# Tuning a minibinder against a MarR family regulator

The starting design is a helical minibinder of 77 residues, set against a DNA-binding MarR family transcriptional regulator from Stackebrandtia. All structures and binding outcomes here are in silico predictions, not measurements.

Target sequence: MARNDVLLELEEELQILIRKSRVAARGLASEVHPRLDRTAYPMLALLTRHPAMRISDIATALLLDKSTVSRQIDAAARLGLVSRVPDPTDARARLIELDPDAAEVIRRQRAERRSRLRDALSDWDSEELEELVRLLRKLYDSGL

Starting design: MSSIDSALDDLQDLLEINESGIELVSQFISLLRENGLEDYAKEFDSSVNSAFDETEDDYNAAAARVAKEFYDKYKGQ

Backbone model:
């Protein structure tokens, strides 16, 4: 009984977190380019951390169909945000490369989000932060 | 299936359920190809790309507009 009530509360809290994250992300894609589909933003953000990736690796990292990622890349390329370059290790493969100006916008946005996170959690002690990180990893590893 | 009318009914459903034009286009093109409607799939894909290239619409707007035009062009012809 009490365990099932806590599980329901957890589910509700996770949905709230997802909703708040989506609200916080409003406007990020349009700052990169006003015509960018916001669902393609995670692909661009991934490329700021991993400068040149194959489409298959992008799809795996984002948990998306390869055809969906390919279409995101086509649309972003038409906006000048990415390009396909030859993979020097495999002549049959292409790497997706992020435009440097787009990368700078996204890196600035990430730095601003990190600063806001630091401020929002400034009242938390280090042990609370470490425990939250541990519990989130444990949750992810549980097969969600 | 060779019937474009059936695929166009499904296109209306896809327009209502998808929050992303990229997902809409990907699913509709897959549907068309699975039903042997490759020429329609090529035309739809080309039309979306042209609308995106030739206007100031974002992808969602371009995809939605092309979907409505595609429906009107072929439904009940």
């Amino acid at each position: 009984m009490a365990r099932n009530d806590v599980l329901l509360e957890l589910e509700e809290e996770l949905q709230i977190l997802i909703r708040k994250s989506r609200v916080a992300a409003r406007g990020l894609a349009s700052e990169v380019h006003p015509r960018l589909d916001r669902t393609a933003y995670p692909m661009l953000a991934l490329l700021t951390r991993h400068p040149a990736m194959r489409i298959s690796d992008i799809a795996t990292a984002l948990l998306l169909d390869k055809s969906t990622v390919s279409r995101q890349i086509d649309a972003a390329a038409r906006l000048g945000l990415v390009s396909r370059v030859p993979d020097p290790t495999d002549a049959r493969a292409r790497l997706i490369e992020l435009d440097p100006d787009a990368a700078e916008v996204i890196r600035r946005q990430r730095a601003e989000r990190r600063s806001r996170l630091r401020d929002a959690l400034s009242d938390w002690d280090s042990e609370e932060l470490e425990e939250l990180v541990r519990l989130l990893r444990k949750l992810y590893d549980s097969g969600l | 299936m060779s019937s474009i009318d059936s695929a166009l009914d499904d296109l209306q459903d896809l327009l209502e359920i998808n929050e992303s034009g990229i997902e809409l286009v990907s699913q509709f093109i897959s549907l068309l190809r699975e039903n042997g409607l490759e020429d329609y799939a090529k035309e739809f894909d080309s039309s979306v790309n042209s609308a995106f290239d030739e206007t100031e619409d974002d992808y969602n707007a371009a995809a939605a507009r092309v979907a409505k035009e595609f429906y009107d062009k072929y439904k009940g012809q």

The binder's helix 2 lays Ile22, Val25 and Ser26 against the target's Arg71, just after binder Ser20 hydrogen-bonds to target Asp37 and Thr39. From helix 3, Asp45 and Asp53 form salt bridges with the target's Arg71 and Arg78, respectively, while Phe52 rests against its Arg35, Ala75, Arg78 and Leu79. The binder loop from Thr55 to Asp58 runs along target Arg35, and Tyr59 on helix 4 lies against target Arg71 and Ala75.

Each variant is compared with the baseline, the best design so far. Every swap is in the binder.

## The surface around target Arg71

The first variant combines p.Asp45Ser, p.Glu56Asp and p.Asp58Glu, and it underperforms in silico. The model cannot place it reliably on the target. Serine gives up the charge that pairs with target Arg71, while the other swaps change the length of acidic side chains beside target Arg35. The lost salt bridge is a plausible cause, but the three effects cannot be separated.

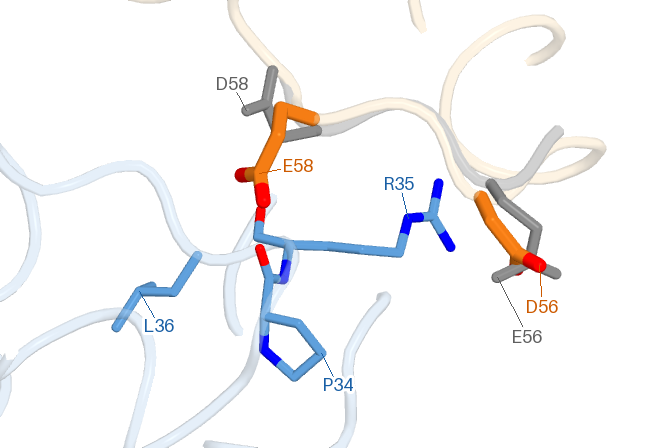
Binder swaps p.Asp58Glu and p.Glu56Asp overlaid on the earlier pose near target Pro34, Arg35 and Leu36, with old side chains in gray, new ones in orange and target residues in blue. These views use one predicted model apiece and draw its polar contacts as dashes; some don't hold up in repeat predictions, and the text doesn't count them.

On its own, p.Asp45Arg scores below the baseline. No dependable binding mode emerges. The aspartate pairs with target Arg71, so an arginine here probably replaces attraction with repulsion between two positive groups.

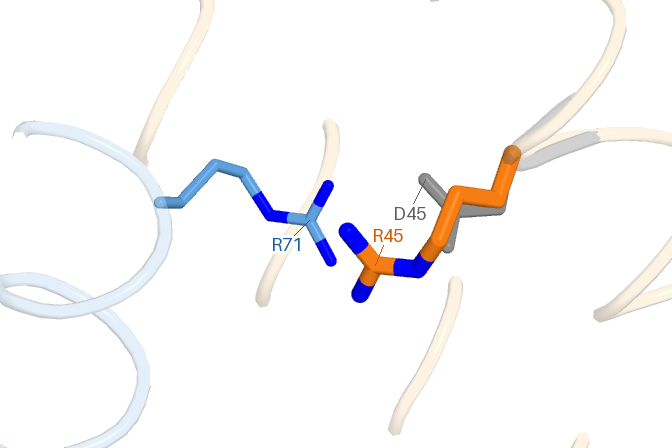
The p.Asp45Arg swap overlaid on the earlier pose beside target Arg71.

Next comes p.Tyr59Asp, which the calculation disfavors. The tyrosine ring covers target Arg71 and Ala75, whereas the aspartate variant has no well-defined position. An acid might seem suited to an arginine neighbor, but a short, charged side chain probably cannot replace the ring's broad packing surface.

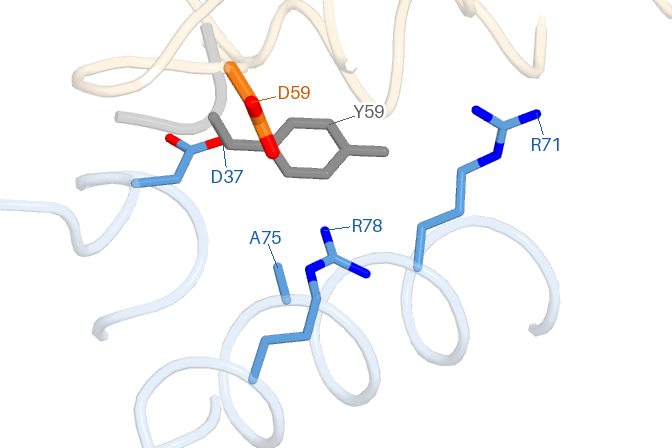
The p.Tyr59Asp swap with target Asp37, Arg71, Ala75 and Arg78.

With p.Ile22Arg, the design underperforms in silico. Isoleucine nestles against target Asp37, Arg71 and Gln72, and the docking becomes uncertain once it is replaced. Arginine could in principle pair with Asp37, but it would also bring a flexible, positive side chain close to Arg71.

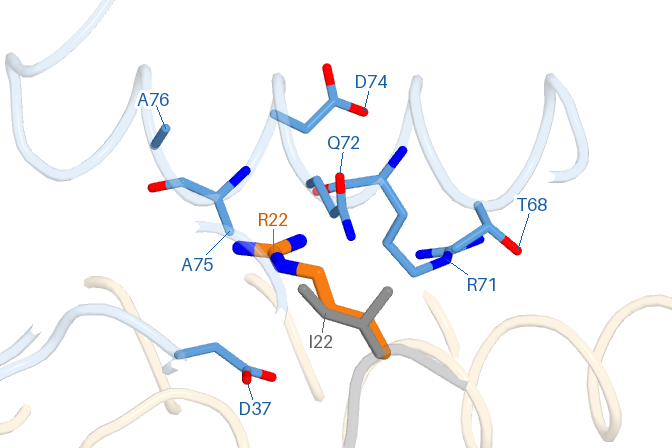
The p.Ile22Arg swap overlaid on the earlier pose among target Asp37, Arg71, Gln72 and their neighbors.

A variant carrying p.Ile29Arg, p.Tyr59Met and p.Asn60Phe scores below the baseline. Its placement is unresolved. Binder Ile29 and Asn60 only graze target Arg71 and Asp37, respectively, while Tyr59 packs more substantially. A new positive charge near Arg71, the missing tyrosine ring and a bulky nonpolar group near Asp37 could each contribute.

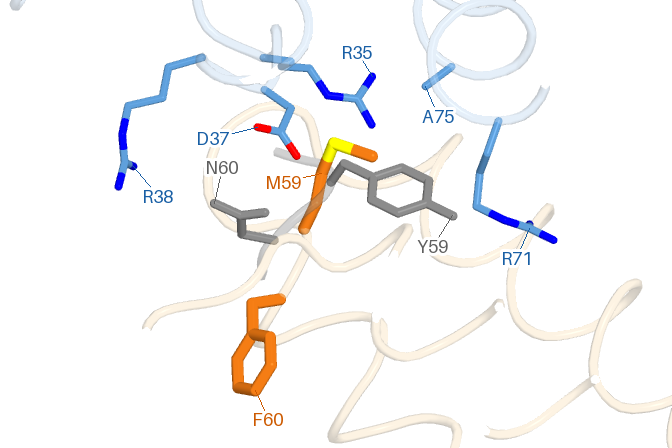
The p.Tyr59Met and p.Asn60Phe swaps overlaid on the earlier pose near target Arg35, Asp37, Arg38, Arg71 and Ala75.

## Helix 2 and its neighbors

The calculation disfavors the charge reversal p.Glu23Lys. The glutamate only brushes target Thr68, yet the lysine variant fails to settle into a convincing complex. So light a contact does not explain the result.

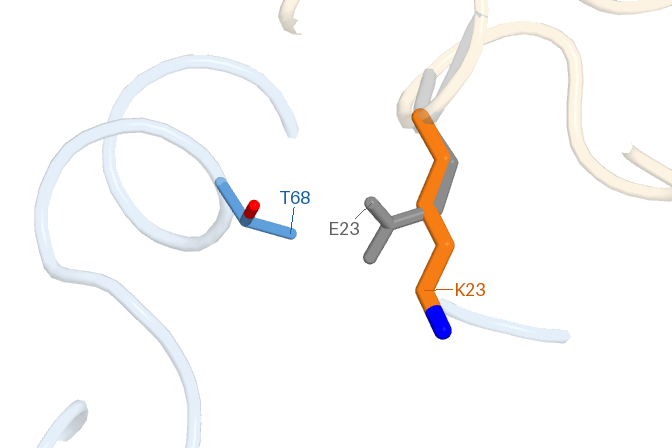
The p.Glu23Lys swap overlaid on the earlier pose beside target Thr68.

The single swap p.Ile22Tyr outperforms the baseline in silico by a wide margin. Tyrosine keeps the isoleucine's contacts with target Asp37, Arg71 and Gln72, extends to Ala40 and Ala75, and adds a hydrogen bond to Asp37. The site appears to suit a ring that fills more space and carries a polar tip.

The surrounding contacts shift too. Binder Ser26 moves its hydrogen bond from target Arg71 to Ser67, Glu23 settles against target Thr68, and Asp58 meets target Asp37. Binder Ser20 loses its hydrogen bond to target Thr39, and Tyr59 no longer leans on target Arg71. This variant becomes the baseline.

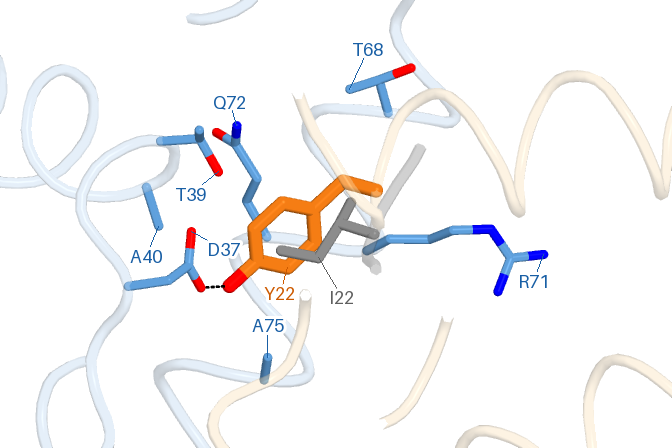
The p.Ile22Tyr swap with target Asp37, Thr39, Ala40, Thr68, Arg71, Gln72 and Ala75.

Together, p.Tyr22Phe, p.Asn49Gly and p.Glu56Phe score far below the new baseline. The model offers no trustworthy arrangement. Phenylalanine at 22 lacks the hydroxyl for bonding to target Asp37, and glycine removes a side chain resting on target Arg78 while possibly loosening helix 3. Binder Glu56 has only a marginal contact with target Arg35 in this baseline. With three swaps, the hydroxyl's own value remains untested.

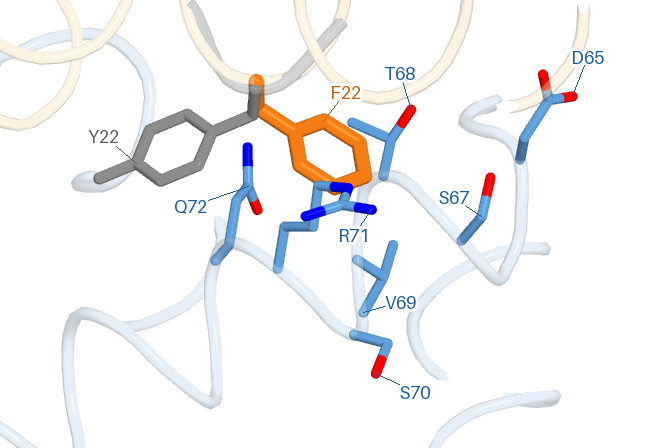
The p.Tyr22Phe swap overlaid on the earlier pose near target Asp65 and the stretch from Ser67 to Gln72.

The combination of p.Glu19Arg, p.Glu23Gln and p.Asp45Glu is strongly disfavored by the calculation. It yields no reliable complex. In the baseline, Glu19 skims target Thr39, Glu23 touches target Thr68, and Asp45 pairs with target Arg71. Glutamate at 45 keeps the charge but changes the reach, while the other swaps make the binder less negative. Either change could matter.

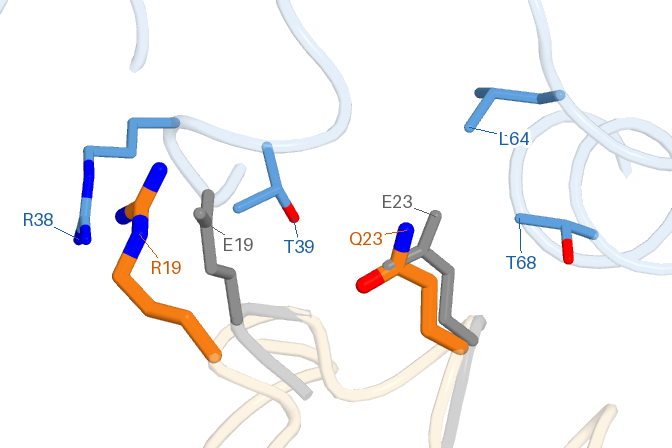
The p.Glu23Gln and p.Glu19Arg swaps overlaid on the earlier pose near target Arg38, Thr39, Leu64 and Thr68.

## The rim and the target loop from Pro34 to Asp37

Introducing p.Val25Tyr, p.Asn49Gln and p.Thr55Trp makes the design underperform badly in silico. Its docking is uncertain. The original residues lie against target Arg71, lie against Arg78 and make a backbone hydrogen bond with Arg35, respectively. Every replacement is larger, so crowding is a reasonable guess, though no one swap can be blamed.

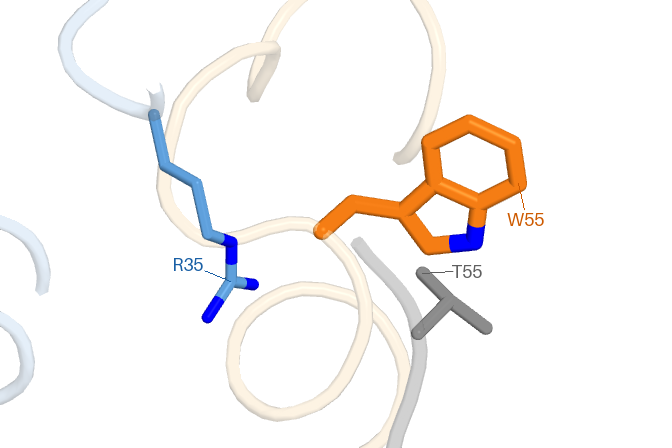
The p.Thr55Trp swap overlaid on the earlier pose beside target Arg35.

Alone, p.Asp58Arg scores far below the baseline. The aspartate sits against target Arg35 and Asp37, and the arginine variant cannot be positioned with confidence. With both charges nearby, simple charge matching does not account for the outcome.

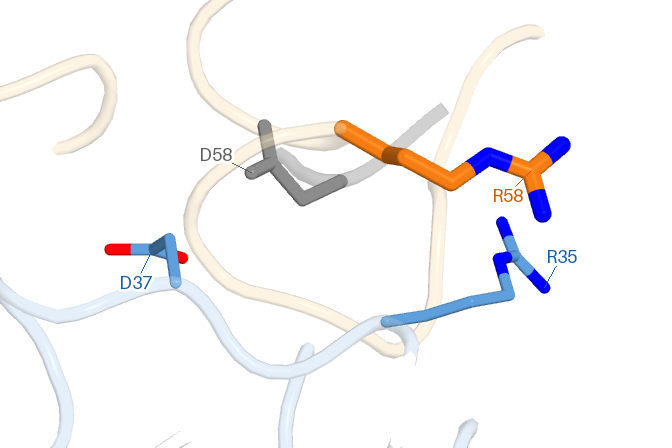
The p.Asp58Arg swap overlaid on the earlier pose near target Arg35 and Asp37.

The conservative p.Ile29Leu is essentially level with the baseline in silico. Both side chains make only glancing contact with target Arg71, so their different branching seems to matter little. The baseline keeps isoleucine.

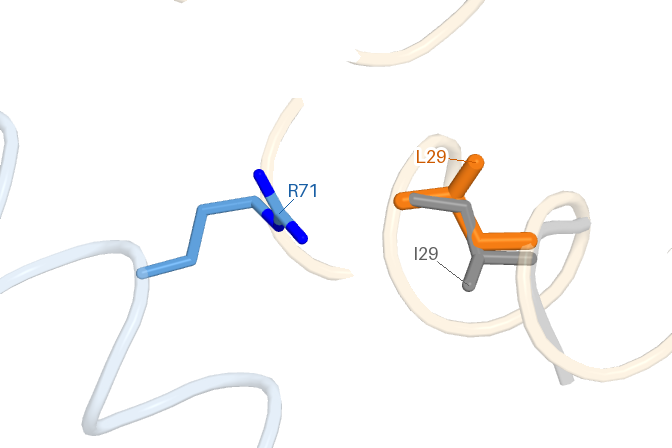
The p.Ile29Leu swap beside target Arg71.

For p.Asn60Ile, the calculation is strongly unfavorable. In the Tyr22 baseline, the asparagine both touches target Asp37 and hydrogen-bonds to it. Isoleucine keeps the contact but loses the bond. A nonpolar side chain probably shields the carboxylate from water without offering it a partner.

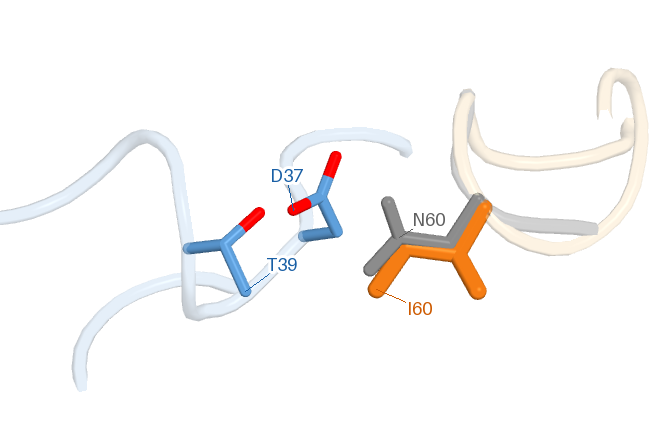
The p.Asn60Ile swap with target Asp37 and Thr39.

A variant with p.Ile29Val, p.Asp58Arg and p.Asn60Ser outperforms the baseline in silico. Val29 remains at the fringe of target Arg71. Binder Arg58 hydrogen-bonds to the backbone of target Pro34 and lies along Arg35, Leu36 and Asp37. Binder Ser60 engages target Asp37 through both backbone and side chain. Backbone hydrogen bonds also appear from binder Glu56 to target Arg35 and from binder Tyr59 to target Asp37.

The same arginine fares very poorly alone, so its effect depends on its companions. Perhaps the smaller serine lets the two loops fit more closely, but no variant isolates that idea. All three swaps enter the baseline.

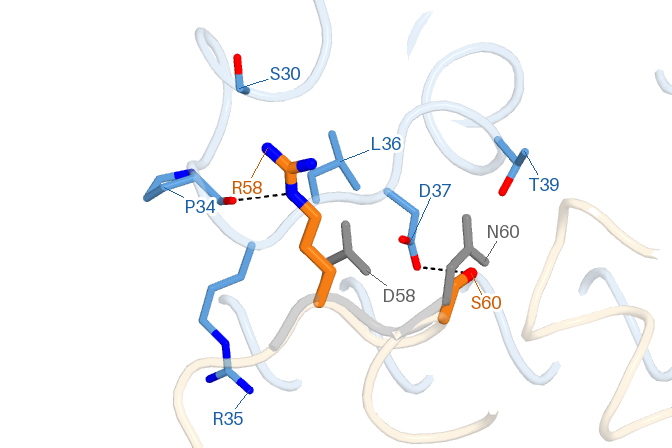
The p.Asp58Arg and p.Asn60Ser swaps with target Ser30, Pro34, Arg35, Leu36, Asp37 and Thr39.

## The edge near target Asp65 and Thr68

The set p.Glu23Arg, p.Asp45Asn and p.Tyr59Leu scores far below this baseline. No credible binding mode is found. The swaps reverse the charge beside target Thr68, neutralize the partner of target Arg71, and remove the ring resting on target Ala75. Positions 23 and 45 and the ring at 59 have each proved sensitive to single swaps, so the cost may be shared.

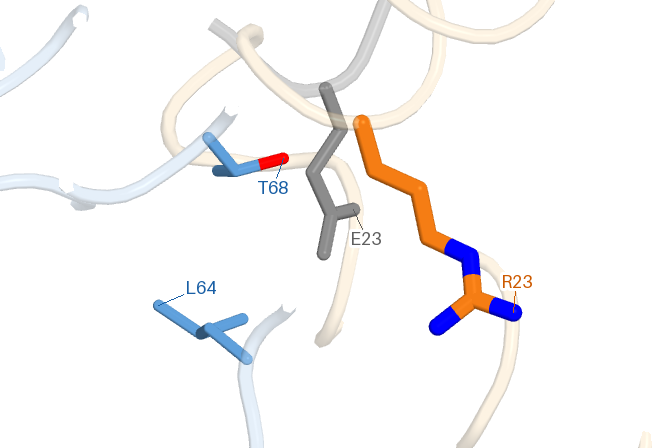
The p.Glu23Arg swap overlaid on the earlier pose near target Leu64 and Thr68.

With p.Glu23Asp, p.Val29Leu and p.Glu56Met, the design underperforms heavily in silico. The model leaves its position unsettled. Aspartate shortens the side chain touching target Thr68, and methionine removes an acid beside target Arg35, although the bond there uses the binder's backbone. Leucine at 29 is neutral in the earlier baseline, which tentatively points toward the other two swaps.

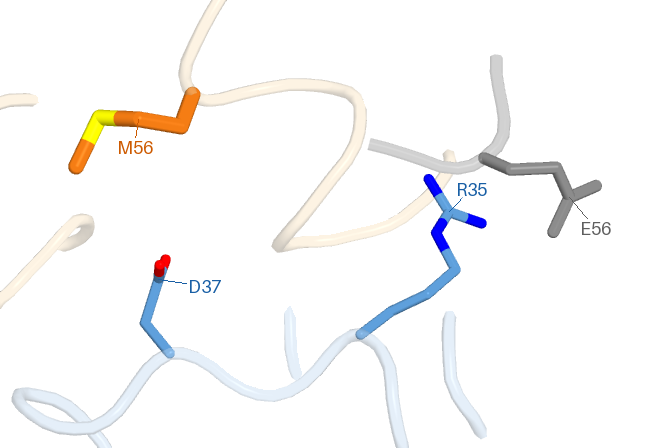
The p.Glu56Met swap overlaid on the earlier pose near target Arg35 and Asp37.

The trio p.Asp10Ala, p.Asn18Ser and p.Gln27Glu is favored by the calculation. Binder positions 10, in helix 1, and 18, in a loop, have no lasting target contact before or after. The new Glu27 sits near the like-charged target Asp65, and binder Glu23 eases away from target Thr68. These contacts do not explain the gain. Alanine may stabilize the binder's own helix, but that is conjecture. The three swaps are carried forward together.

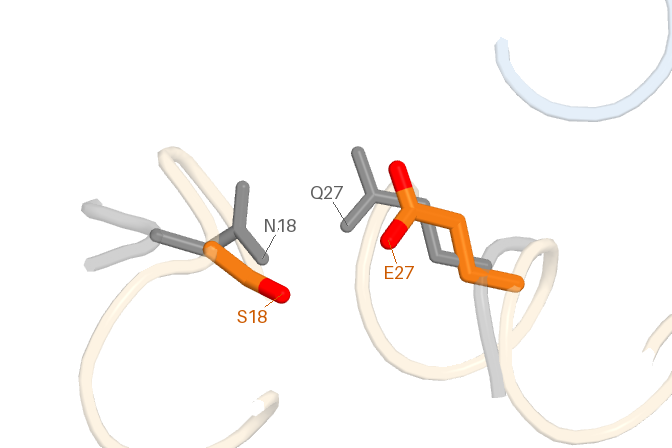
The p.Gln27Glu and p.Asn18Ser swaps, with no target residue near enough to be drawn.

The swap p.Glu23Pro scores far below the baseline. Although the glutamate now hardly reaches target Thr68, the proline variant has no dependable placement. Proline lacks a backbone amide hydrogen and could distort helix 2 beside Tyr22. However, every variant that replaces Glu23 loses ground, so the glutamate itself may matter in a way its contacts do not show.

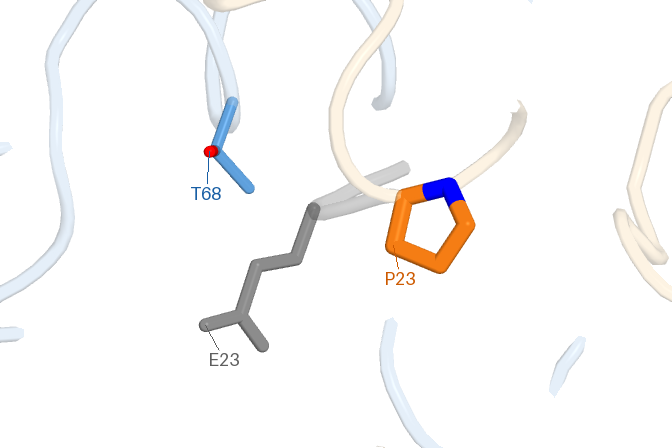
The p.Glu23Pro swap overlaid on the earlier pose beside target Thr68.

## What the target wants from a binder

The best design carries p.Asp10Ala, p.Asn18Ser, p.Ile22Tyr, p.Gln27Glu, p.Ile29Val, p.Asp58Arg and p.Asn60Ser. It far outperforms the starting design in silico, and its interface is predicted with confidence.

Final design: MSSIDSALDALQDLLEISESGYELVSEFVSLLRENGLEDYAKEFDSSVNSAFDETEDRYSAAAARVAKEFYDKYKGQ

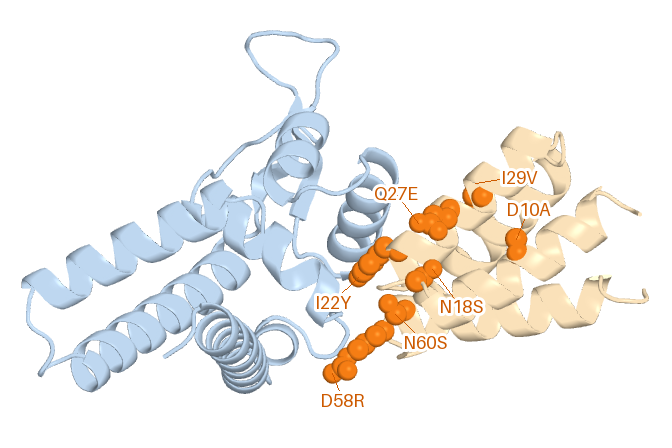
The whole final complex, with the target in pale blue, the binder in pale orange and the side chains that differ from the start as orange spheres.

Above all, the predictions favor tyrosine at binder position 22, filling the space among target Ala40, Arg71, Gln72 and Ala75 while hydrogen-bonding to Asp37. They also favor a small polar partner for Asp37 at position 60, aspartate at 45 opposite target Arg71, and the Tyr59 ring on target Ala75. Arg58 is favored only in the company of Ser60 and Val29.

The modelled interface also rests on binder Phe52 against target Ala75 and Leu79, the salt bridge from binder Asp53 to target Arg78, and backbone hydrogen bonds from binder positions 52 and 55 to 57 to target Arg35. Phe52, Asp53 and Asp57 are never varied, so their importance is inferred from structure alone.

The calculations argue against arginine at binder position 22 or 45, a nonpolar side chain at 60, trading the ring at 59 for a short acid, and replacing Glu23, however slight its contact looks. Position 29 appears more forgiving, accepting similar aliphatic side chains.